The target was a glycosylase from Alphaproteobacteria.

Target sequence: MSLPHRLPDQLRPNLRLVFVGTAASTRSAEVGHYYAHPGNRFWRAIHEVGITPRRYQPSEFAELIELGIGFTDLSKRGAGMDHQIAAETIDVAGFRAKMETYRPRTIAFTSKKAASLFYRRPSAAIALGRQVRDASLPEIFVLPSPSGAASGNWTIEPWRELASWIAS

Starting minibinder: SSEDVEELKEMIEKAVKKRDEMLKALAELVKKFIEKGDFSDEALIIIELAVETFKEEMGDYMYEILEMFKKIRESQ

In silico complex, binder last:
Amino acid sequence: MSLPHRLPDQLRPNLRLVFVGTAASTRSAEVGHYYAHPGNRFWRAIHEVGITPRRYQPSEFAELIELGIGFTDLSKRGAGMDHQIAAETIDVAGFRAKMETYRPRTIAFTSKKAASLFYRRPSAAIALGRQVRDASLPEIFVLPSPSGAASGNWTIEPWRELASWIAS
Amino acid sequence: SSEDVEELKEMIEKAVKKRDEMLKALAELVKKFIEKGDFSDEALIIIELAVETFKEEMGDYMYEILEMFKKIRESQ
């Protein structure tokens, strides 16, 4: 039995920025909103660095399309641990096809883990921030995870670098 | 307030329940690979993703609890 898509993609042609995670958290899948857990820093981080003009609630994620901002994940059928653990739910090829179709200016992976799956390199080999330019792809940033797990090691600076880039 | 303290207690209960559910899910995942005799690179990738997911989800619960505790402390 195939698993359902847990969160709909938010994509259209010519977006300025697409955020890319590995998969929805359990809370996000339950409520149908990106980065929905109150303990997650995503929404406050993008406001703090000026990507959004105000603090958005997770339930308002669809409004970000008007700012030129979209969302997807490398696994659309997985959430939490129960169903997303199967390797088949990771679909990097499908993600690449979406980027070729919609051609955003910038892709931002919201963790080294997401970038690791995309580049097929260990997370330790992935640098945070702006990645080396590949003319066949949009600009790529790798961000520290907005999860509360990173509390002691959290840094906003790669998020600020992203904000500066998309404002230019 | 006493309502905020009760909410914090409920948040802790939810976090503990979620921890137990996720640990069971991780154990079952590893058991399935063991039963198949599957110790491949693909199996490792899946297990590593599950471990990272566990860490990130629990981190969100713990951060929320910390923020509620701070809120209560500031209202004293």

All structures and effects on binding described here were computed, not measured.

## Variant 1: E42D and E57D

Shortening two glutamates on binder helix 2 gave a poorer predicted binder. In the parent sequence, Glu42 rested on target Ala87, while Glu57 lay against target Ser25 and hydrogen-bonded to Thr26. The variant could not be placed reliably on the target, so lost reach is only a possible cause, and neither mutation can be singled out.

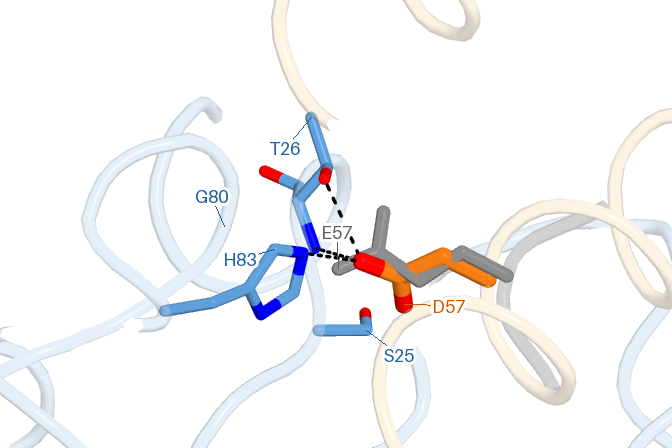
E57D near target Ser25 and Thr26, with the old side chain gray, the new one orange and target residues blue. The close-ups each come from a single predicted structure, whose polar contacts are dashed; the discussion ignores those that don't recur across predictions.

## Variant 2: L26F

On helix 1, L26F left predicted binding about the same and was not kept. Leucine and phenylalanine both only grazed target Met81. Elsewhere, the binder picked up contacts with target His83 and Gln84, but its Glu56 lost a salt bridge to target Lys113.

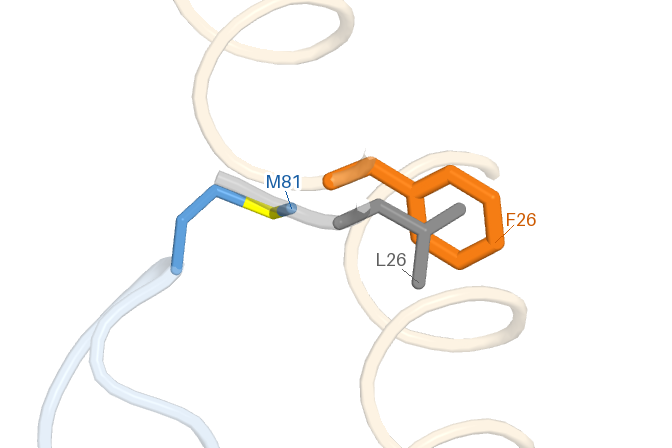
L26F beside target Met81.

## Variant 3: E57Q

E57Q, on helix 2, produced a large predicted gain and became the parent sequence. The neutral amide kept a hydrogen bond to target Thr26 but gave up the glutamate's other contacts. The binder also shifted: its Asp41 and Leu44 met target Pro122, and its Ile45 met Arg120, while its Lys18 left Thr26 and its Glu56 lost a hydrogen bond to Ser145. The new packing may matter more than the local change.

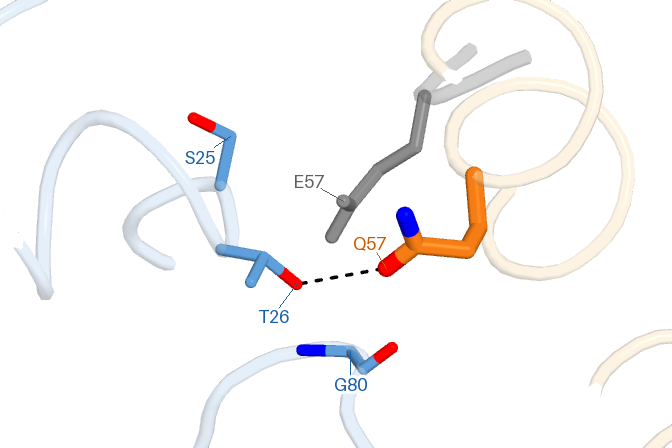
E57Q with target Ser25, Thr26 and Gly80.

## Variant 4: D60Y

The helix 2 mutation D60Y was predicted to be tolerated, without benefit, and was set aside. Asp60 had leaned on target His37. Tyrosine additionally reached target Ser147 and Gly148 and hydrogen-bonded to Asn40, while binder Gln57 lost its bond to target Thr26.

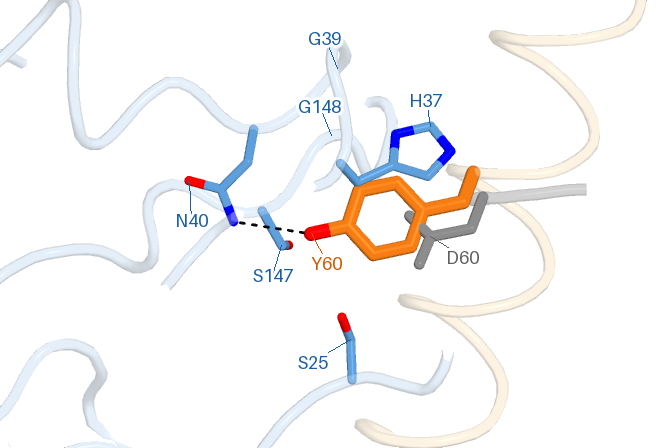
D60Y among target His37, Asn40, Ser147 and Gly148.

## Variant 5: E64L

Further along helix 2, E64L was predicted to weaken binding greatly and was dropped. Glu64 had both packed against and hydrogen-bonded to target His37, whereas leucine hardly reached it. A hydrocarbon side chain cannot accept that bond, which suggests that this spot needs a polar partner.

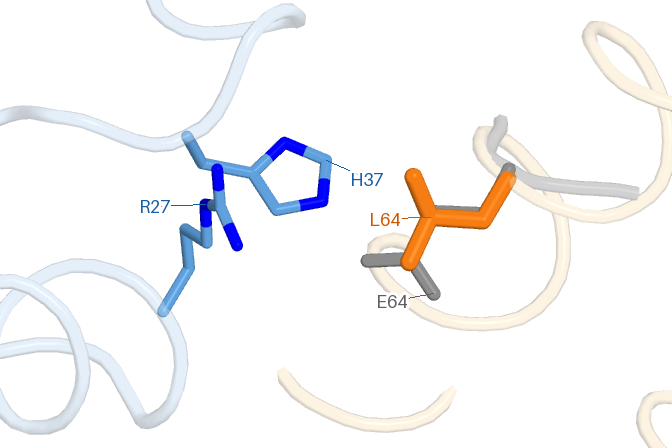
E64L near target Arg27 and His37.

## Variant 6: I45S and E56N

The calculation strongly disfavored this helix 2 pair. In the parent sequence, Ile45 lay across target Arg120, Arg121 and Pro122, and Glu56 touched target Ser147. No dependable binding arrangement emerged for the variant. Trading isoleucine for a small polar residue plausibly removed useful packing, but E56N may have contributed too.

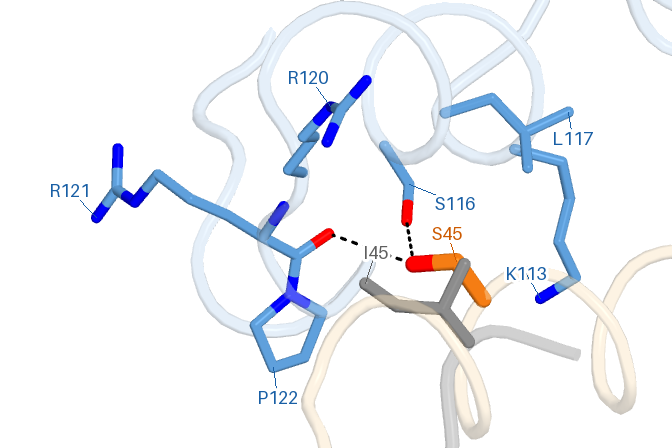
I45S with target Lys113, Arg120, Arg121 and Pro122.

## Variant 7: T53D and D60Y

Combining T53D and D60Y on helix 2 made a much poorer predicted binder. Thr53 had brushed target Gly80 and His83, and Asp53 made similarly faint contact with His83, Gln84, Ile85 and Lys113. Binder Tyr60 hydrogen-bonded to target Asn40 and Ser147, and binder Gln57 again lost its bond to Thr26. Since D60Y alone was neutral, T53D is the likelier cause, perhaps because it put a charge at the interface without a firm partner.

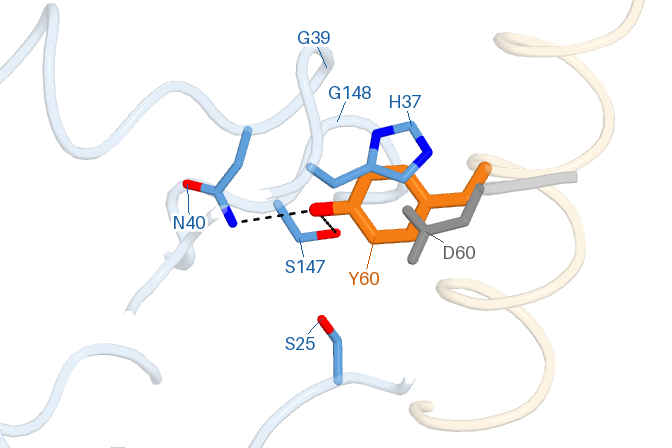
D60Y beside target His37, Asn40 and Ser147.

## Variant 8: E64D

E64D was predicted to strengthen binding and joined E57Q in the parent sequence. The shorter acid retained the glutamate's packing and hydrogen bond with target His37 and added a salt bridge to target Arg27. Taken with E64L, this suggests that the site favors a carboxylate, ideally held where it can engage both residues.

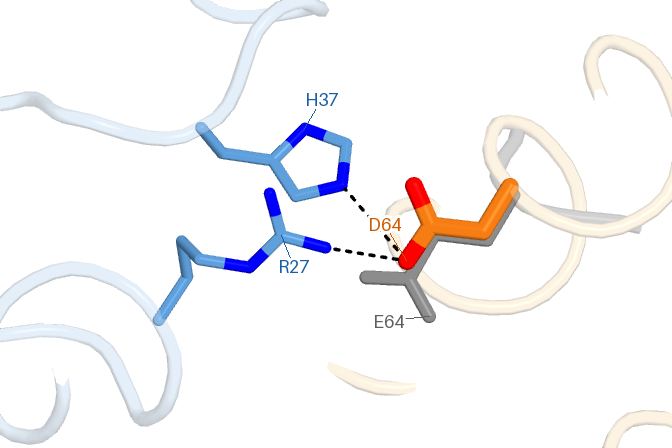
E64D with target Arg27 and His37.

## Variant 9: Y63V

A predicted loss followed from Y63V on helix 2, so tyrosine stayed. Its ring had covered His37, Pro38 and Gly39 in a target loop. Valine still touched His37 and Gly39 but missed Pro38, and was probably too small to replace the broad aromatic surface.

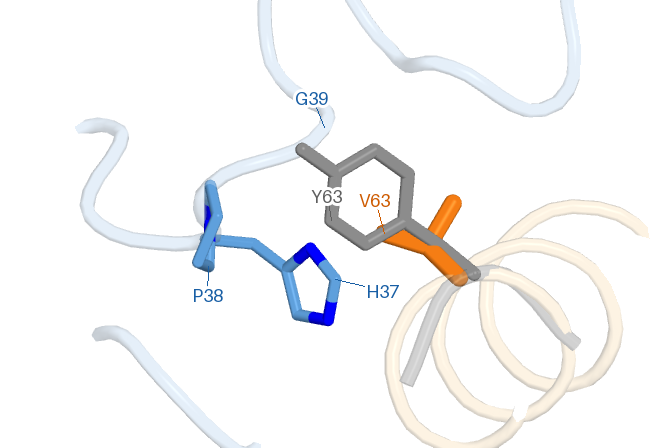
Y63V against target His37, Pro38 and Gly39.

## Variant 10: E21L

E21L, on helix 1, made no appreciable difference to predicted binding. Glu21 had no lasting contact with the target. Leucine settled against target His83, and binder Lys18 formed a salt bridge with target Asp82. These additions brought no evident advantage, and the mutation was not retained.

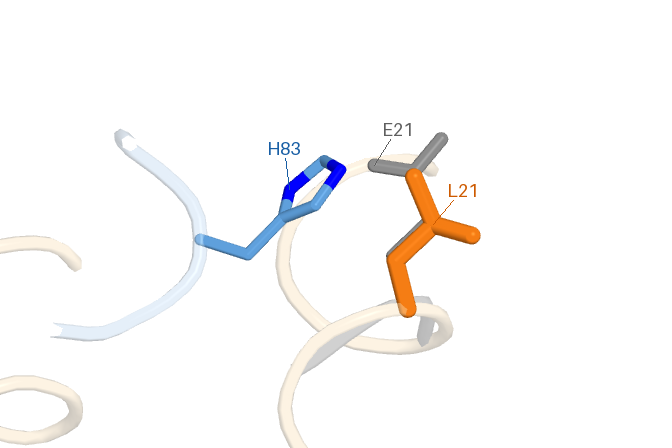
E21L next to target His83.

## Variant 11: D60Y

With E64D now in the parent sequence, D60Y was again neutral in the calculation and was left out. Asp60 had contacted target His37 through packing and a backbone hydrogen bond. Tyrosine kept the packing, reached target Ser147 and bonded to Asn40 instead, which may have been an even trade.

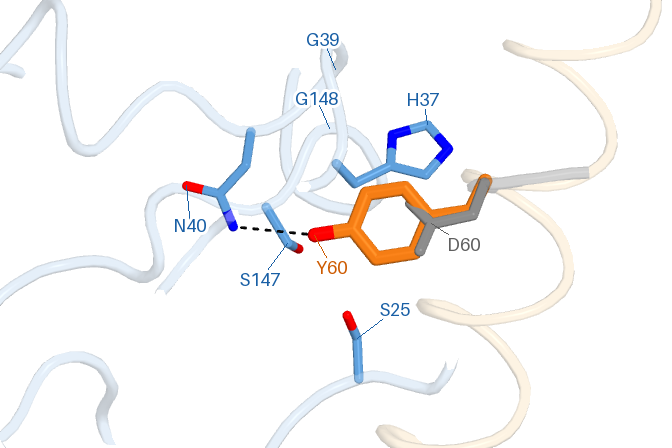
D60Y near target His37, Asn40 and Ser147.

## Variant 12: Q57E and D60Y

Pairing the reversion Q57E with D60Y brought neither a predicted gain nor a loss, and the parent sequence stood. Glu57 bonded to target Thr26 as glutamine had, and also to its backbone. Tyr60 lay against target Ser25, His37 and Asn40, bonding to the last. The contacts do not explain why undoing E57Q cost so little here, but glutamine's advantage may depend on the surrounding sequence.

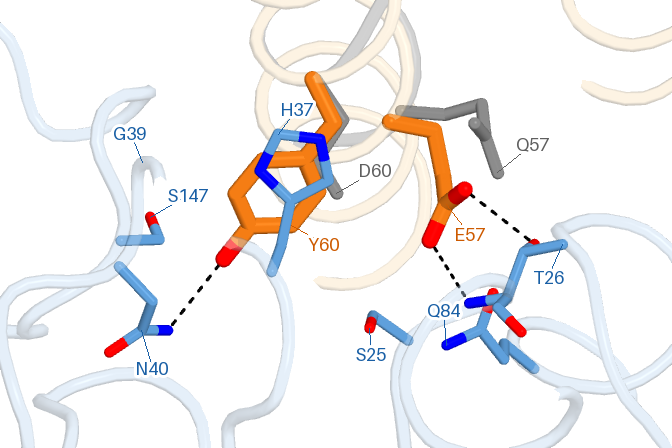
Q57E and D60Y with target Ser25, Thr26, His37 and Asn40.

## Variant 13: M22S

M22S on helix 1 was predicted to be tolerated but no better, so it was not adopted. Methionine had only skimmed target His83 and Gln84, and serine still skimmed His83. There was apparently little packing to lose.

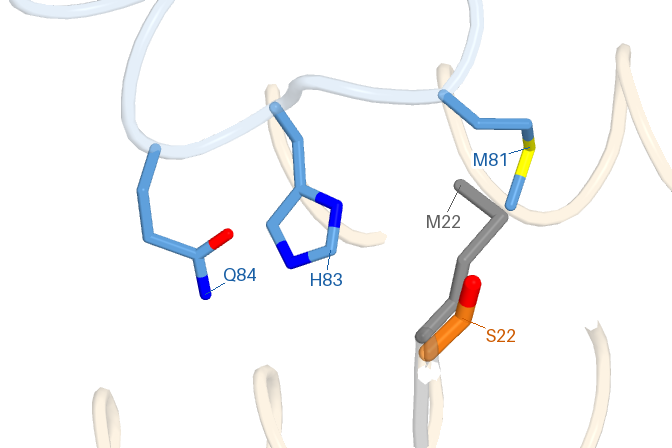
M22S near target Met81, His83 and Gln84.

## Variant 14: E48D and T53F

Together, these helix 2 mutations were predicted to be severely damaging. Glu48 had formed a salt bridge with target Lys113 and hydrogen bonds with Ser123, while Thr53 lightly touched target His83, Gln84 and Ile85. The variant's position on the target was uncertain. Aspartate may have fallen short of its partners, or phenylalanine may have crowded the interface, but the effects cannot be separated.

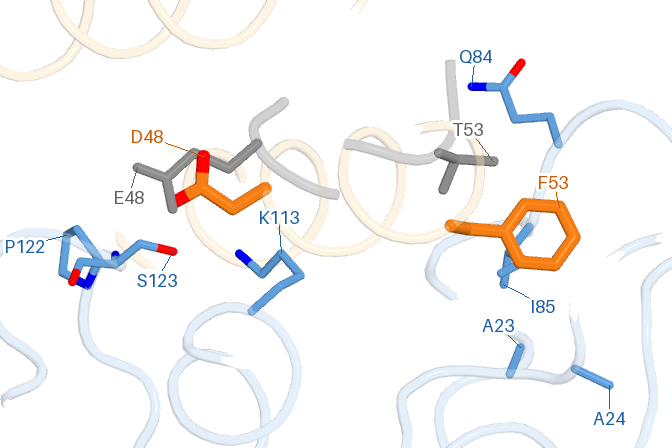
E48D and T53F laid onto the parent sequence's pose, with target Gln84, Ile85, Lys113 and Ser123.

## Variant 15: L26I and I46Y

L26I on helix 1 and I46Y on helix 2 gave a better predicted binder, and both entered the parent sequence. Neither leucine nor isoleucine at position 26 held a steady target contact, while Tyr46 rested on target Ala87 just as Ile46 had. The larger ring might cover that surface better, but the contacts do not explain the gain, and neither mutation was tested alone.

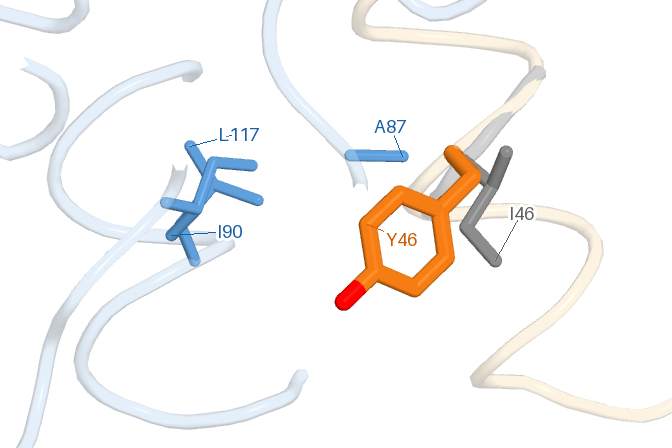
I46Y with target Ala87, Ile90 and Leu117.

## Variant 16: I45R

I45R on helix 2 caused a large predicted loss and was rejected. Isoleucine had spanned target Arg120, Arg121 and Pro122, whereas arginine touched only Arg120 and brought a positive charge close to it. Binder Asp41 and Leu44 also lost contact with Pro122, and binder Glu48 lost its bond to the target Ser123 backbone. Charge repulsion probably disturbed the whole patch.

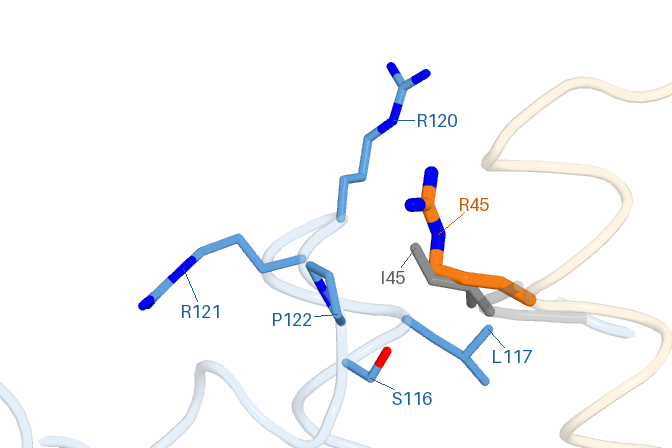
I45R beside target Arg120, Arg121 and Pro122.

## Variant 17: M22Y

Predicted binding was essentially unchanged by M22Y on helix 1, and methionine was kept. Both side chains lay against target Met81. As with M22S, the result suggests that this position is undemanding.

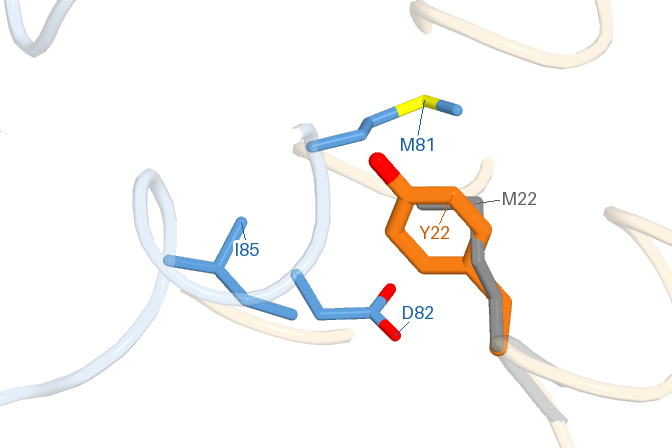
M22Y near target Met81, Asp82 and Ile85.

## The final design and what the predictions favor

The best design was variant 15, which carried L26I, I46Y, E57Q and E64D. It was a far better predicted binder than the start, with a confidently modelled interface.

Final sequence: SSEDVEELKEMIEKAVKKRDEMLKAIAELVKKFIEKGDFSDEALIYIELAVETFKEQMGDYMYDILEMFKKIRESQ

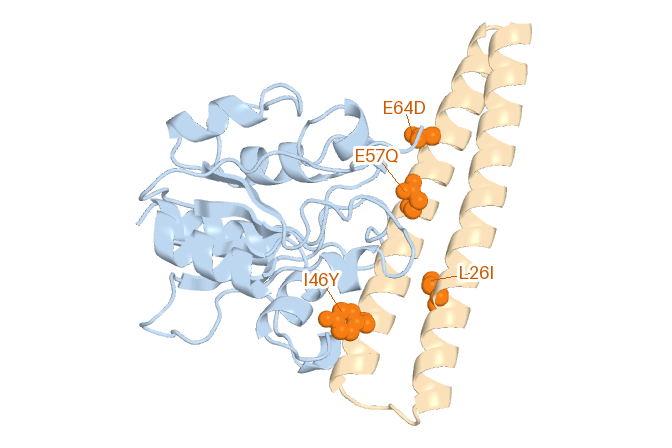
The final complex, with the target pale blue, the binder pale orange and the side chains changed by L26I, I46Y, E57Q and E64D as orange spheres.

The predictions favor an interface carried by binder helix 2. Near its start, they favor a hydrophobic Ile45 against the target loop from Arg120 to Pro122. Nearby in the model, binder Glu42 paired with target Arg120, Glu48 bonded to target Ser123, and Leu49 packed against target Ile90, Lys113 and Leu117. Tyr46 over target Ala87 was favored, though only tested alongside L26I.

Further along, the predictions favor a neutral Gln57 at target Thor26, at least with Asp60 present, an aromatic Tyr63 across target His37 to Gly39, and a short, acidic Asp64 engaging target Arg27 and His37. Binder positions 21, 22 and 60 accepted substitutions without benefit, even when contacts were added.

The predictions argue against a positive charge at binder position 45, a small side chain such as valine at 63, a hydrophobic one at 64, and probably an acid at 53. Shortening the glutamates at 42, 48, 56 or 57 also calls for caution, although each was disfavored only as part of a pair.